Interviewer: How does a binder grip a surface rich in alanine and glycine, with few large side chains to hold? That is the problem posed by this site on a GYD domain-containing protein from Betaproteobacteria.

The target sequence: MAVYMTKAKYSTQAFQGMLAKPSDREQATRALFDALGVSIHHLYFEISTGSVVVISEGTADQMACLGMVTGASGAFDSINATELISMNAMSAAMGTAQRIAQAYVSPNKS

The starting minibinder, 82 residues long: SSESGLSPREVVRALFLSVARRLAEAFGGPAPPNADENFENFEEWLRANGIDIDDPEQVRRLQAATEAVRRRLEELRRRRSQ

Structure prediction before any mutation:
């Protein structure tokens, strides 16, 4: 299980379809994620890019299936995902990196 | 699934195109344009999620997960046709 930020930019054709027949994009997005088994933490629309932005939690396989469905749909000009870690996890990683750096610099130190 | 004649990447591409065809059939439209570009974007997606499509074992896991999602997509399609 990992946390991802997914950003999917709607195509011009998708926007034209939404203008012609507005639909509940939140419900549609949540239904897709539920069907894939991916848990949504946050769901927003980024106005400047025309993109759906989702903070979600799932397995790599579930995220691959999300990418396959959204990528194959033709509704999006681009789809990107980035794995996230919490700020606490980032701090812990810095502690581990510090230990490794200290050991590397002084391999004979006892 | 053409295990004897396809590389792992070619298997993933065939899966991707199969999903695209099913979505087009469900909505009564033509296949989406720019399939090659869409697949290249999907490859970047897989890489970002730690999936190596040159590894046959990872491809088999993706195939299995895709089958599970296929049934969910058929359910979504049925709901939309109501």
């Amino acid at each position: 299980m990992a946390v991802y930020m997914t950003k999917a930019k709607y195509s011009t054709q998708a926007f034209q379809g939404m203008l012609a027949k507005p639909s509940d994009r939140e419900q549609a997005t949540r239904a897709l994620f539920d069907a894939l088994g991916v848990s949504i933490h946050h769901l927003y629309f980024e106005i400047s890019t025309g993109s759906v932005v989702v903070i979600s939690e799932g397995t790599a396989d579930q995220m691959a299936c999300l990418g396959m469905v959204t990528g194959a749909s033709g509704a999006f000009d681009s789809i990107n995902a980035t794995e996230l870690i919490s700020m606490n996890a980032m701090s812990a990683a810095m502690g581990t990196a510090q230990r490794i750096a200290q050991a590397y610099v002084s391999p004979n130190k006892s | 699934s053409s295990e004897s004649g396809l590389s792992p990447r070619e298997v993933v591409r065939a899966l991707f195109l199969s999903v695209a065809r099913r979505l087009a059939e469900a909505f009564g439209g033509p296949a989406p344009p720019n399939a090659d570009e869409n697949f290249e974007n999907f490859e970047e997606w897989l890489r970002a999620n730690g999936i190596d499509i040159d590894d046959p074992e990872q491809v088999r896991r993706l195939q299995a997960a895709t089958e599970a999602v296929r049934r969910r997509l058929e359910e979504l399609r049925r709901r939309r046709s109501q």

Designer: It begins by laying three helices against the site, mostly through nonpolar side chains. All the structures and outcomes here are computed predictions, not measurements.

Interviewer: What does F16Q+L76F do?

Designer: Predicted binding is weaker, and no reliable pose emerges. In the starting binder, Phe16 covers target Gly71 and Ala72, while Leu76 touches target Ala35. Polar glutamine may cover that patch poorly, but the two substitutions cannot be separated.

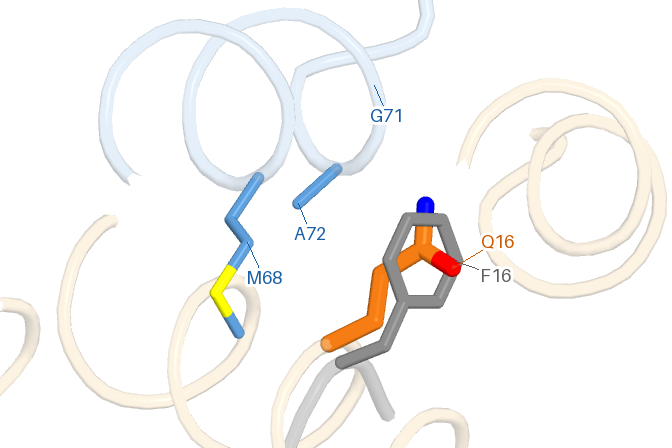
F16Q near target Met68, Gly71 and Ala72, with the old side chain gray, the new one orange and target residues blue. In every panel, a dashed line is a polar contact in that particular model; the text follows the consensus of the predictions, so the two can differ.

Interviewer: And L23E+L62Y+L76Q?

Designer: This also weakens predicted binding, leaving the placement uncertain. Binder Leu23 normally meets target Ala72 and Ser73, and Leu62 meets target Ala64 and Met68. Burying a charge or a bulkier ring could be costly.

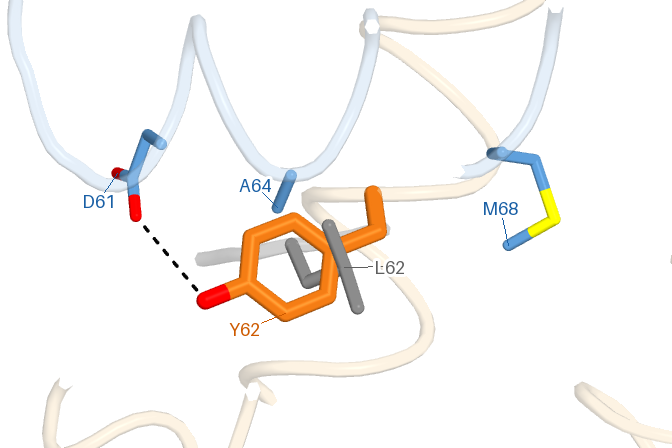
L62Y beside target Asp61, Ala64 and Met68.

Interviewer: What about A20L+W45V+N49I+A65D?

Designer: Modelled binding is weaker, with no dependable pose. Valine probably cannot replace binder Trp45, which spans target Met63, Gly67 and the strand from Ile79 to Ala81. Aspartate at binder position 65 might also repel target Asp61.

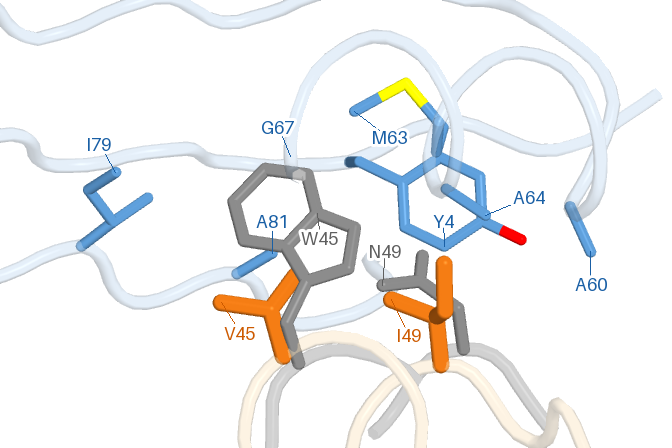
W45V and N49I among target residues including Met63, Gly67 and Ala81.

Interviewer: How does F16M+V19F+N38Q+W45K fare?

Designer: It is predicted to bind more weakly, and its position is unresolved. Two aromatic contacts are replaced, and binder Val19 is enlarged where it meets target Met68 and Ala72. Charged lysine seems a poor substitute for tryptophan, though any of the four could contribute.

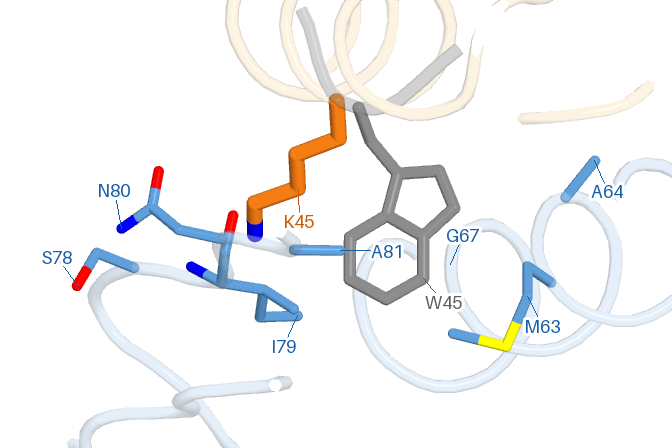
W45K laid onto the earlier design's pose, near target Met63, Gly67 and Ile79.

Interviewer: And L46Q+I51V+V69I+L76F?

Designer: Weaker predicted binding, again without a trustworthy pose. Binder Leu46 rests on target Ala64, and binder Val69 on target Leu36 and Cys65. Added polarity or crowding could disturb those contacts. The starting design remains the current lead.

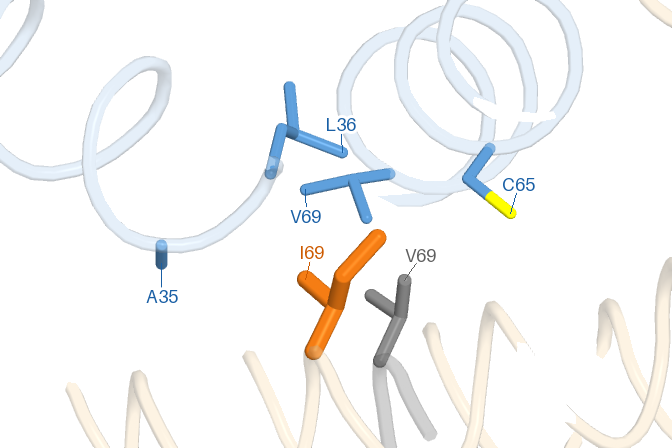
V69I beside target Ala35, Leu36, Cys65 and Val69.

Interviewer: What happens with N38R+W45F?

Designer: Predicted binding is stronger, making this the current lead. Binder Asn38 only grazes target Gly71, whereas arginine hydrogen-bonds to the backbone of Gly71 and Ala72. Phe45 keeps much of tryptophan's footprint, though it loses the bond to target Met63, and binder Arg72 releases target Leu36. Arginine's reach may outweigh those losses, but neither substitution is tested alone.

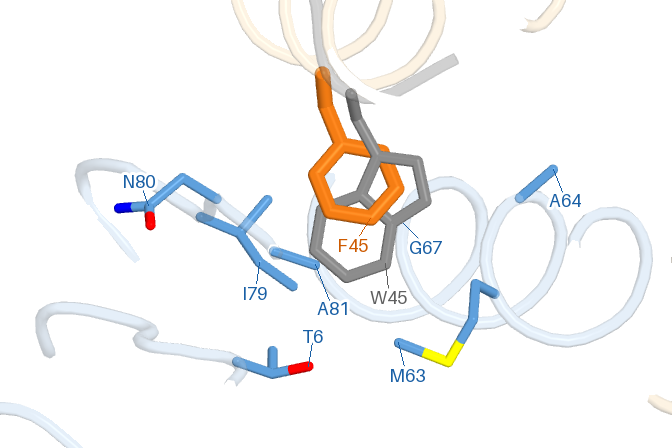
W45F against target Met63, Gly67 and Ile79 to Ala81.

Interviewer: What does D36E+A65L+R77A do to that lead?

Designer: It strengthens predicted binding, and all three carry forward. Binder Ala65 scarcely reaches target Cys65, while leucine lies against Asp61, Gln62 and Cys65. Filling that space is the likeliest explanation, since binder positions 36 and 77 make no lasting target contact.

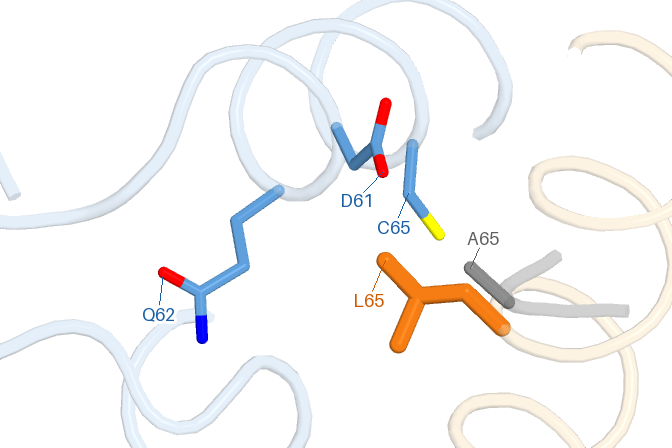
A65L beside target Asp61, Gln62 and Cys65.

Interviewer: How about I51V+L62I?

Designer: Predicted binding weakens, so the lead stands. Shortened to valine, binder residue 51 only brushes target Ala60 and Ala64. Ile62 keeps target Ala64 but loses Cys65 and Met68. Isoleucine branches closer to the backbone than leucine, which may explain its poorer reach.

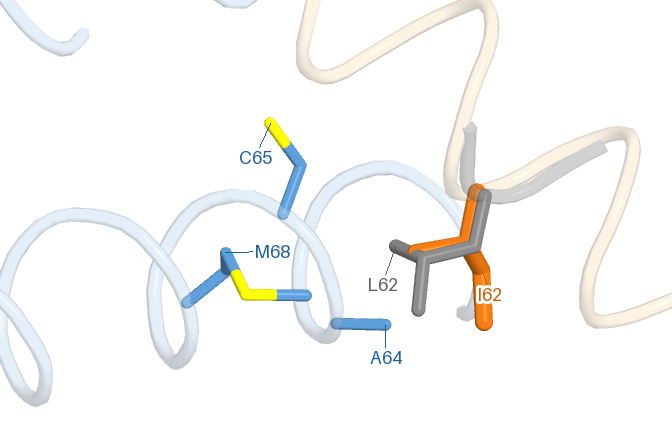
L62I near target Ala64, Cys65 and Met68.

Interviewer: And P32F+F42Y+L76F?

Designer: Predicted binding is about the same, and none is kept. In the binder, Phe32 adds contact with target Ser73, Tyr42 hydrogen-bonds to the backbone of target Ala64, and Phe76 reaches target Gln27 and Ala31. The extra contacts bring no clear net gain.

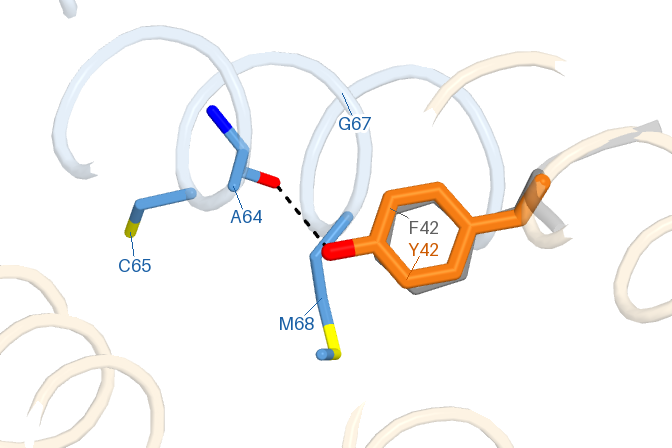
F42Y beside target Ala64, Cys65, Gly67 and Met68.

Interviewer: What comes of F16L+A20K+R61Y?

Designer: Much weaker predicted binding, with no credible pose. The binder gives up Phe16's ring over target Met68, Gly71 and Ala72, along with Arg61's salt bridge to target Asp61. Lysine may also crowd the spot where binder Ala20 meets target Ala72.

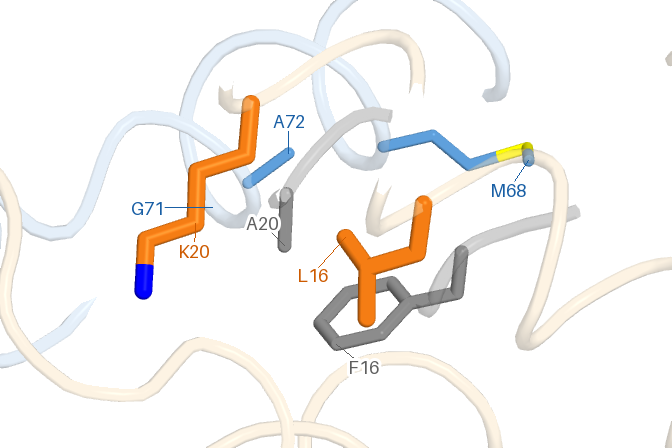
F16L and A20K near target Met68, Gly71 and Ala72.

Interviewer: And V12Y+L15F+R80W?

Designer: This variant is predicted to bind far more weakly. Binder Tyr12 and Phe15 touch target Met68, and Trp80 touches target Ala31. However, binder Val19, Leu23 and Leu62 lose target Ala72, Ser73 and Met68, respectively. The larger rings may push the binder out of its close fit.

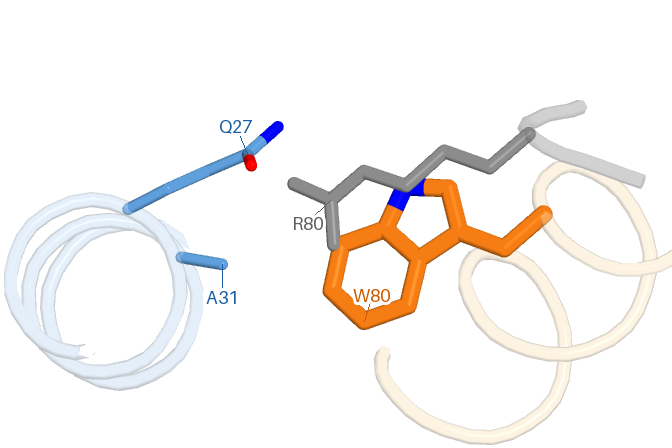
R80W near target Gln27 and Ala31.

Interviewer: How does A14R+F42Y+N49Q+L76Q turn out?

Designer: Modelled binding is stronger, and it becomes the current lead. Binder Tyr42, Gln49 and Gln76 hydrogen-bond to the backbone of target Ala64, Ala81 and Ala31, respectively, while Arg14 makes no steady contact. Small alanines can leave backbone accessible, which may suit these polar groups. Tyr42 also appears in an earlier neutral variant, so the glutamines may matter more.

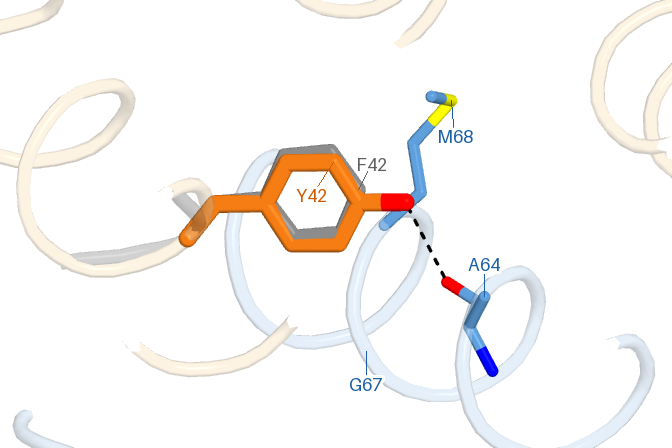
F42Y against target Ala64, Gly67 and Met68.

Interviewer: What about F45Y+L73W?

Designer: Predicted binding hardly changes, and the lead stays. Binder Tyr45 adds a hydrogen bond to the backbone of target Met63. Trp73 extends onto target Ala31, but binder Gln76 loses its bond there. The gains and loss may cancel.

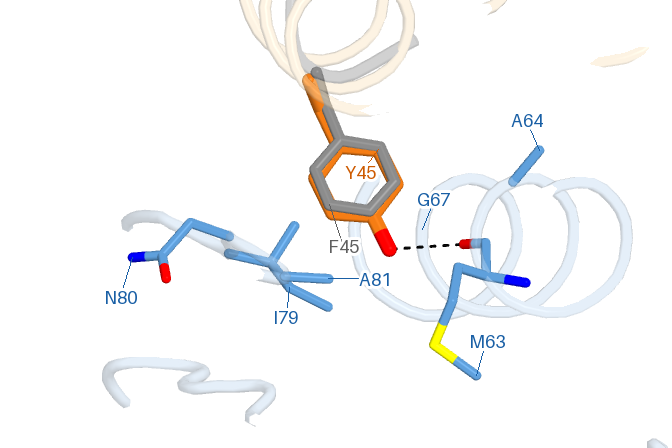
F45Y among target Met63, Gly67 and Ile79 to Ala81.

Interviewer: And F27N+A35L?

Designer: The prediction is for stronger binding, so both join the current lead. Neither binder position touches the target consistently, before or after, and the contacts do not explain the gain.

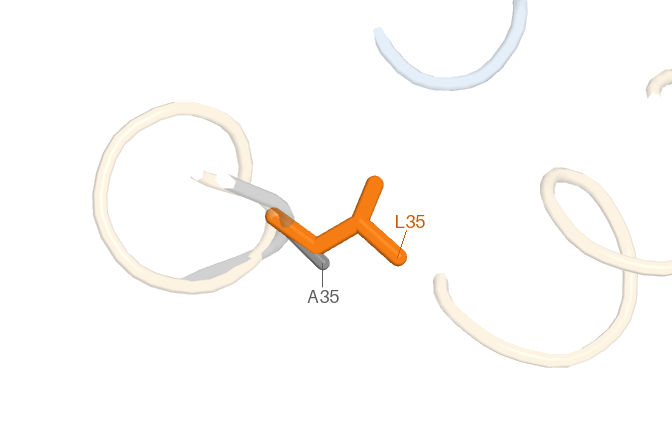
A35L in the binder, with no target residue close enough to draw.

Interviewer: What does A20M+L23M+F45M+L65Y do?

Designer: Predicted binding becomes much weaker. Binder Met45 touches only target Gly67, losing Met63 and the strand. Met20 and Met23 keep their contacts, while Tyr65 trades packing on target Asp61 for a backbone bond to target Leu36. Losing the broad ring at 45 is a plausible cause, though it is not isolated.

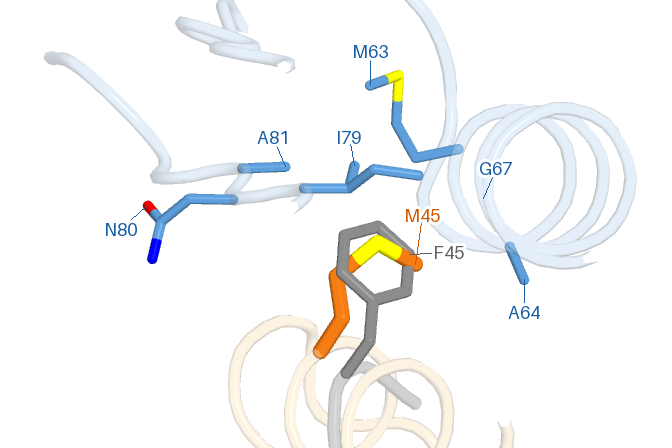
F45M near target Met63, Gly67 and Ile79 to Ala81.

Interviewer: How about L46M+I51Q?

Designer: There is little difference in predicted binding, and neither is adopted. Binder Met46 meets target Ala64 as leucine does. Gln51 keeps isoleucine's contact with target Ala60 and adds a backbone hydrogen bond, which may only repay the cost of shedding water.

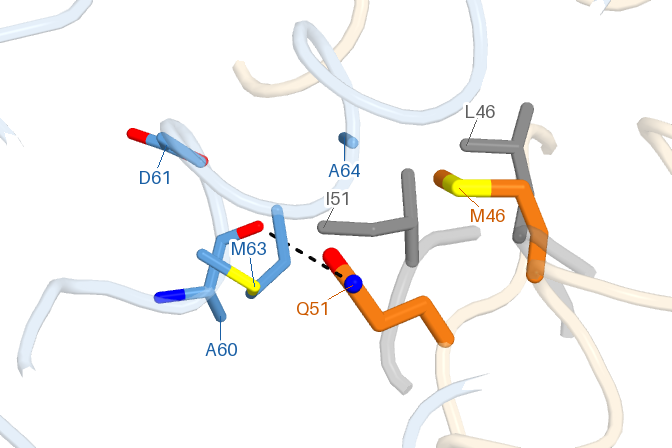
I51Q and L46M near target Ala60, Asp61, Met63 and Ala64.

Interviewer: And S4A+Y42F?

Designer: Predicted binding is essentially unchanged, so the lead is retained. Binder position 4 has no regular target contact. Phe42 loses the bond to target Ala64 but still covers Gly67 and Met68, suggesting that the ring matters more than the hydroxyl.

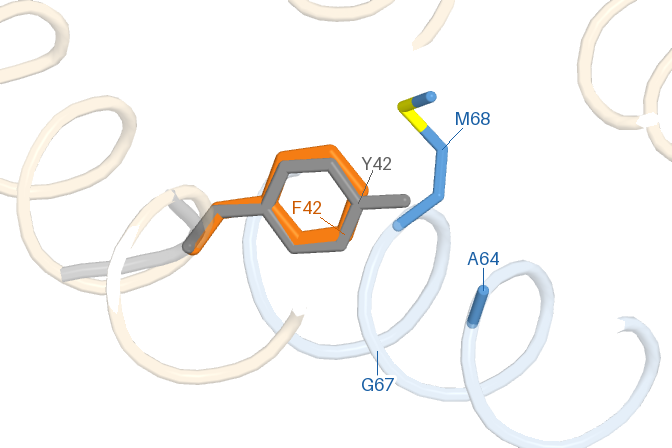
Y42F beside target Ala64, Gly67 and Met68.

Interviewer: Which design comes out best overall?

Designer: The one combining N38R+W45F, D36E+A65L+R77A, A14R+F42Y+N49Q+L76Q and F27N+A35L. Its predicted binding is far stronger than the starting design's, and its modelled interface is confident.

Its sequence: SSESGLSPREVVRRLFLSVARRLAEANGGPAPPNLEERFENYEEFLRAQGIDIDDPEQVRRLQALTEAVRRRLEEQARRRSQ

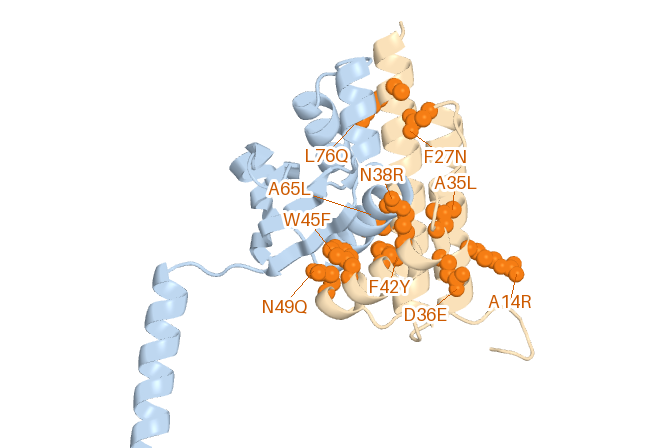
The whole final complex, with the target pale blue, the binder pale orange and side chains that differ from the start as orange spheres.

Interviewer: So what does this target want from a binder?

Designer: The predictions favor close nonpolar coverage of the target helix from Ala60 to Ser73. On the binder, that means aromatic rings at 16, 42 and 45, with phenylalanine or tyrosine serving at the latter two. Around them sit compact Val19 and Ala20 and leucines at 15, 23, 62 and 65, while Val69 and Leu73 cover the target helix bearing Ala35.

At the edges, they favor long polar side chains. In the final model, binder Arg38 reaches the backbone of target Phe76, Gln49 that of Ala81, and Gln76 that of Ala31 as well as target Asp34. Binder Arg61 pairs with target Asp61.

They disfavor variants that remove the ring at 16 or 45, put charge on nonpolar contacts, crowd target Met68, or shorten the reach of 51 and 62. Because the substitutions come in groups, each of these positional preferences remains an inference.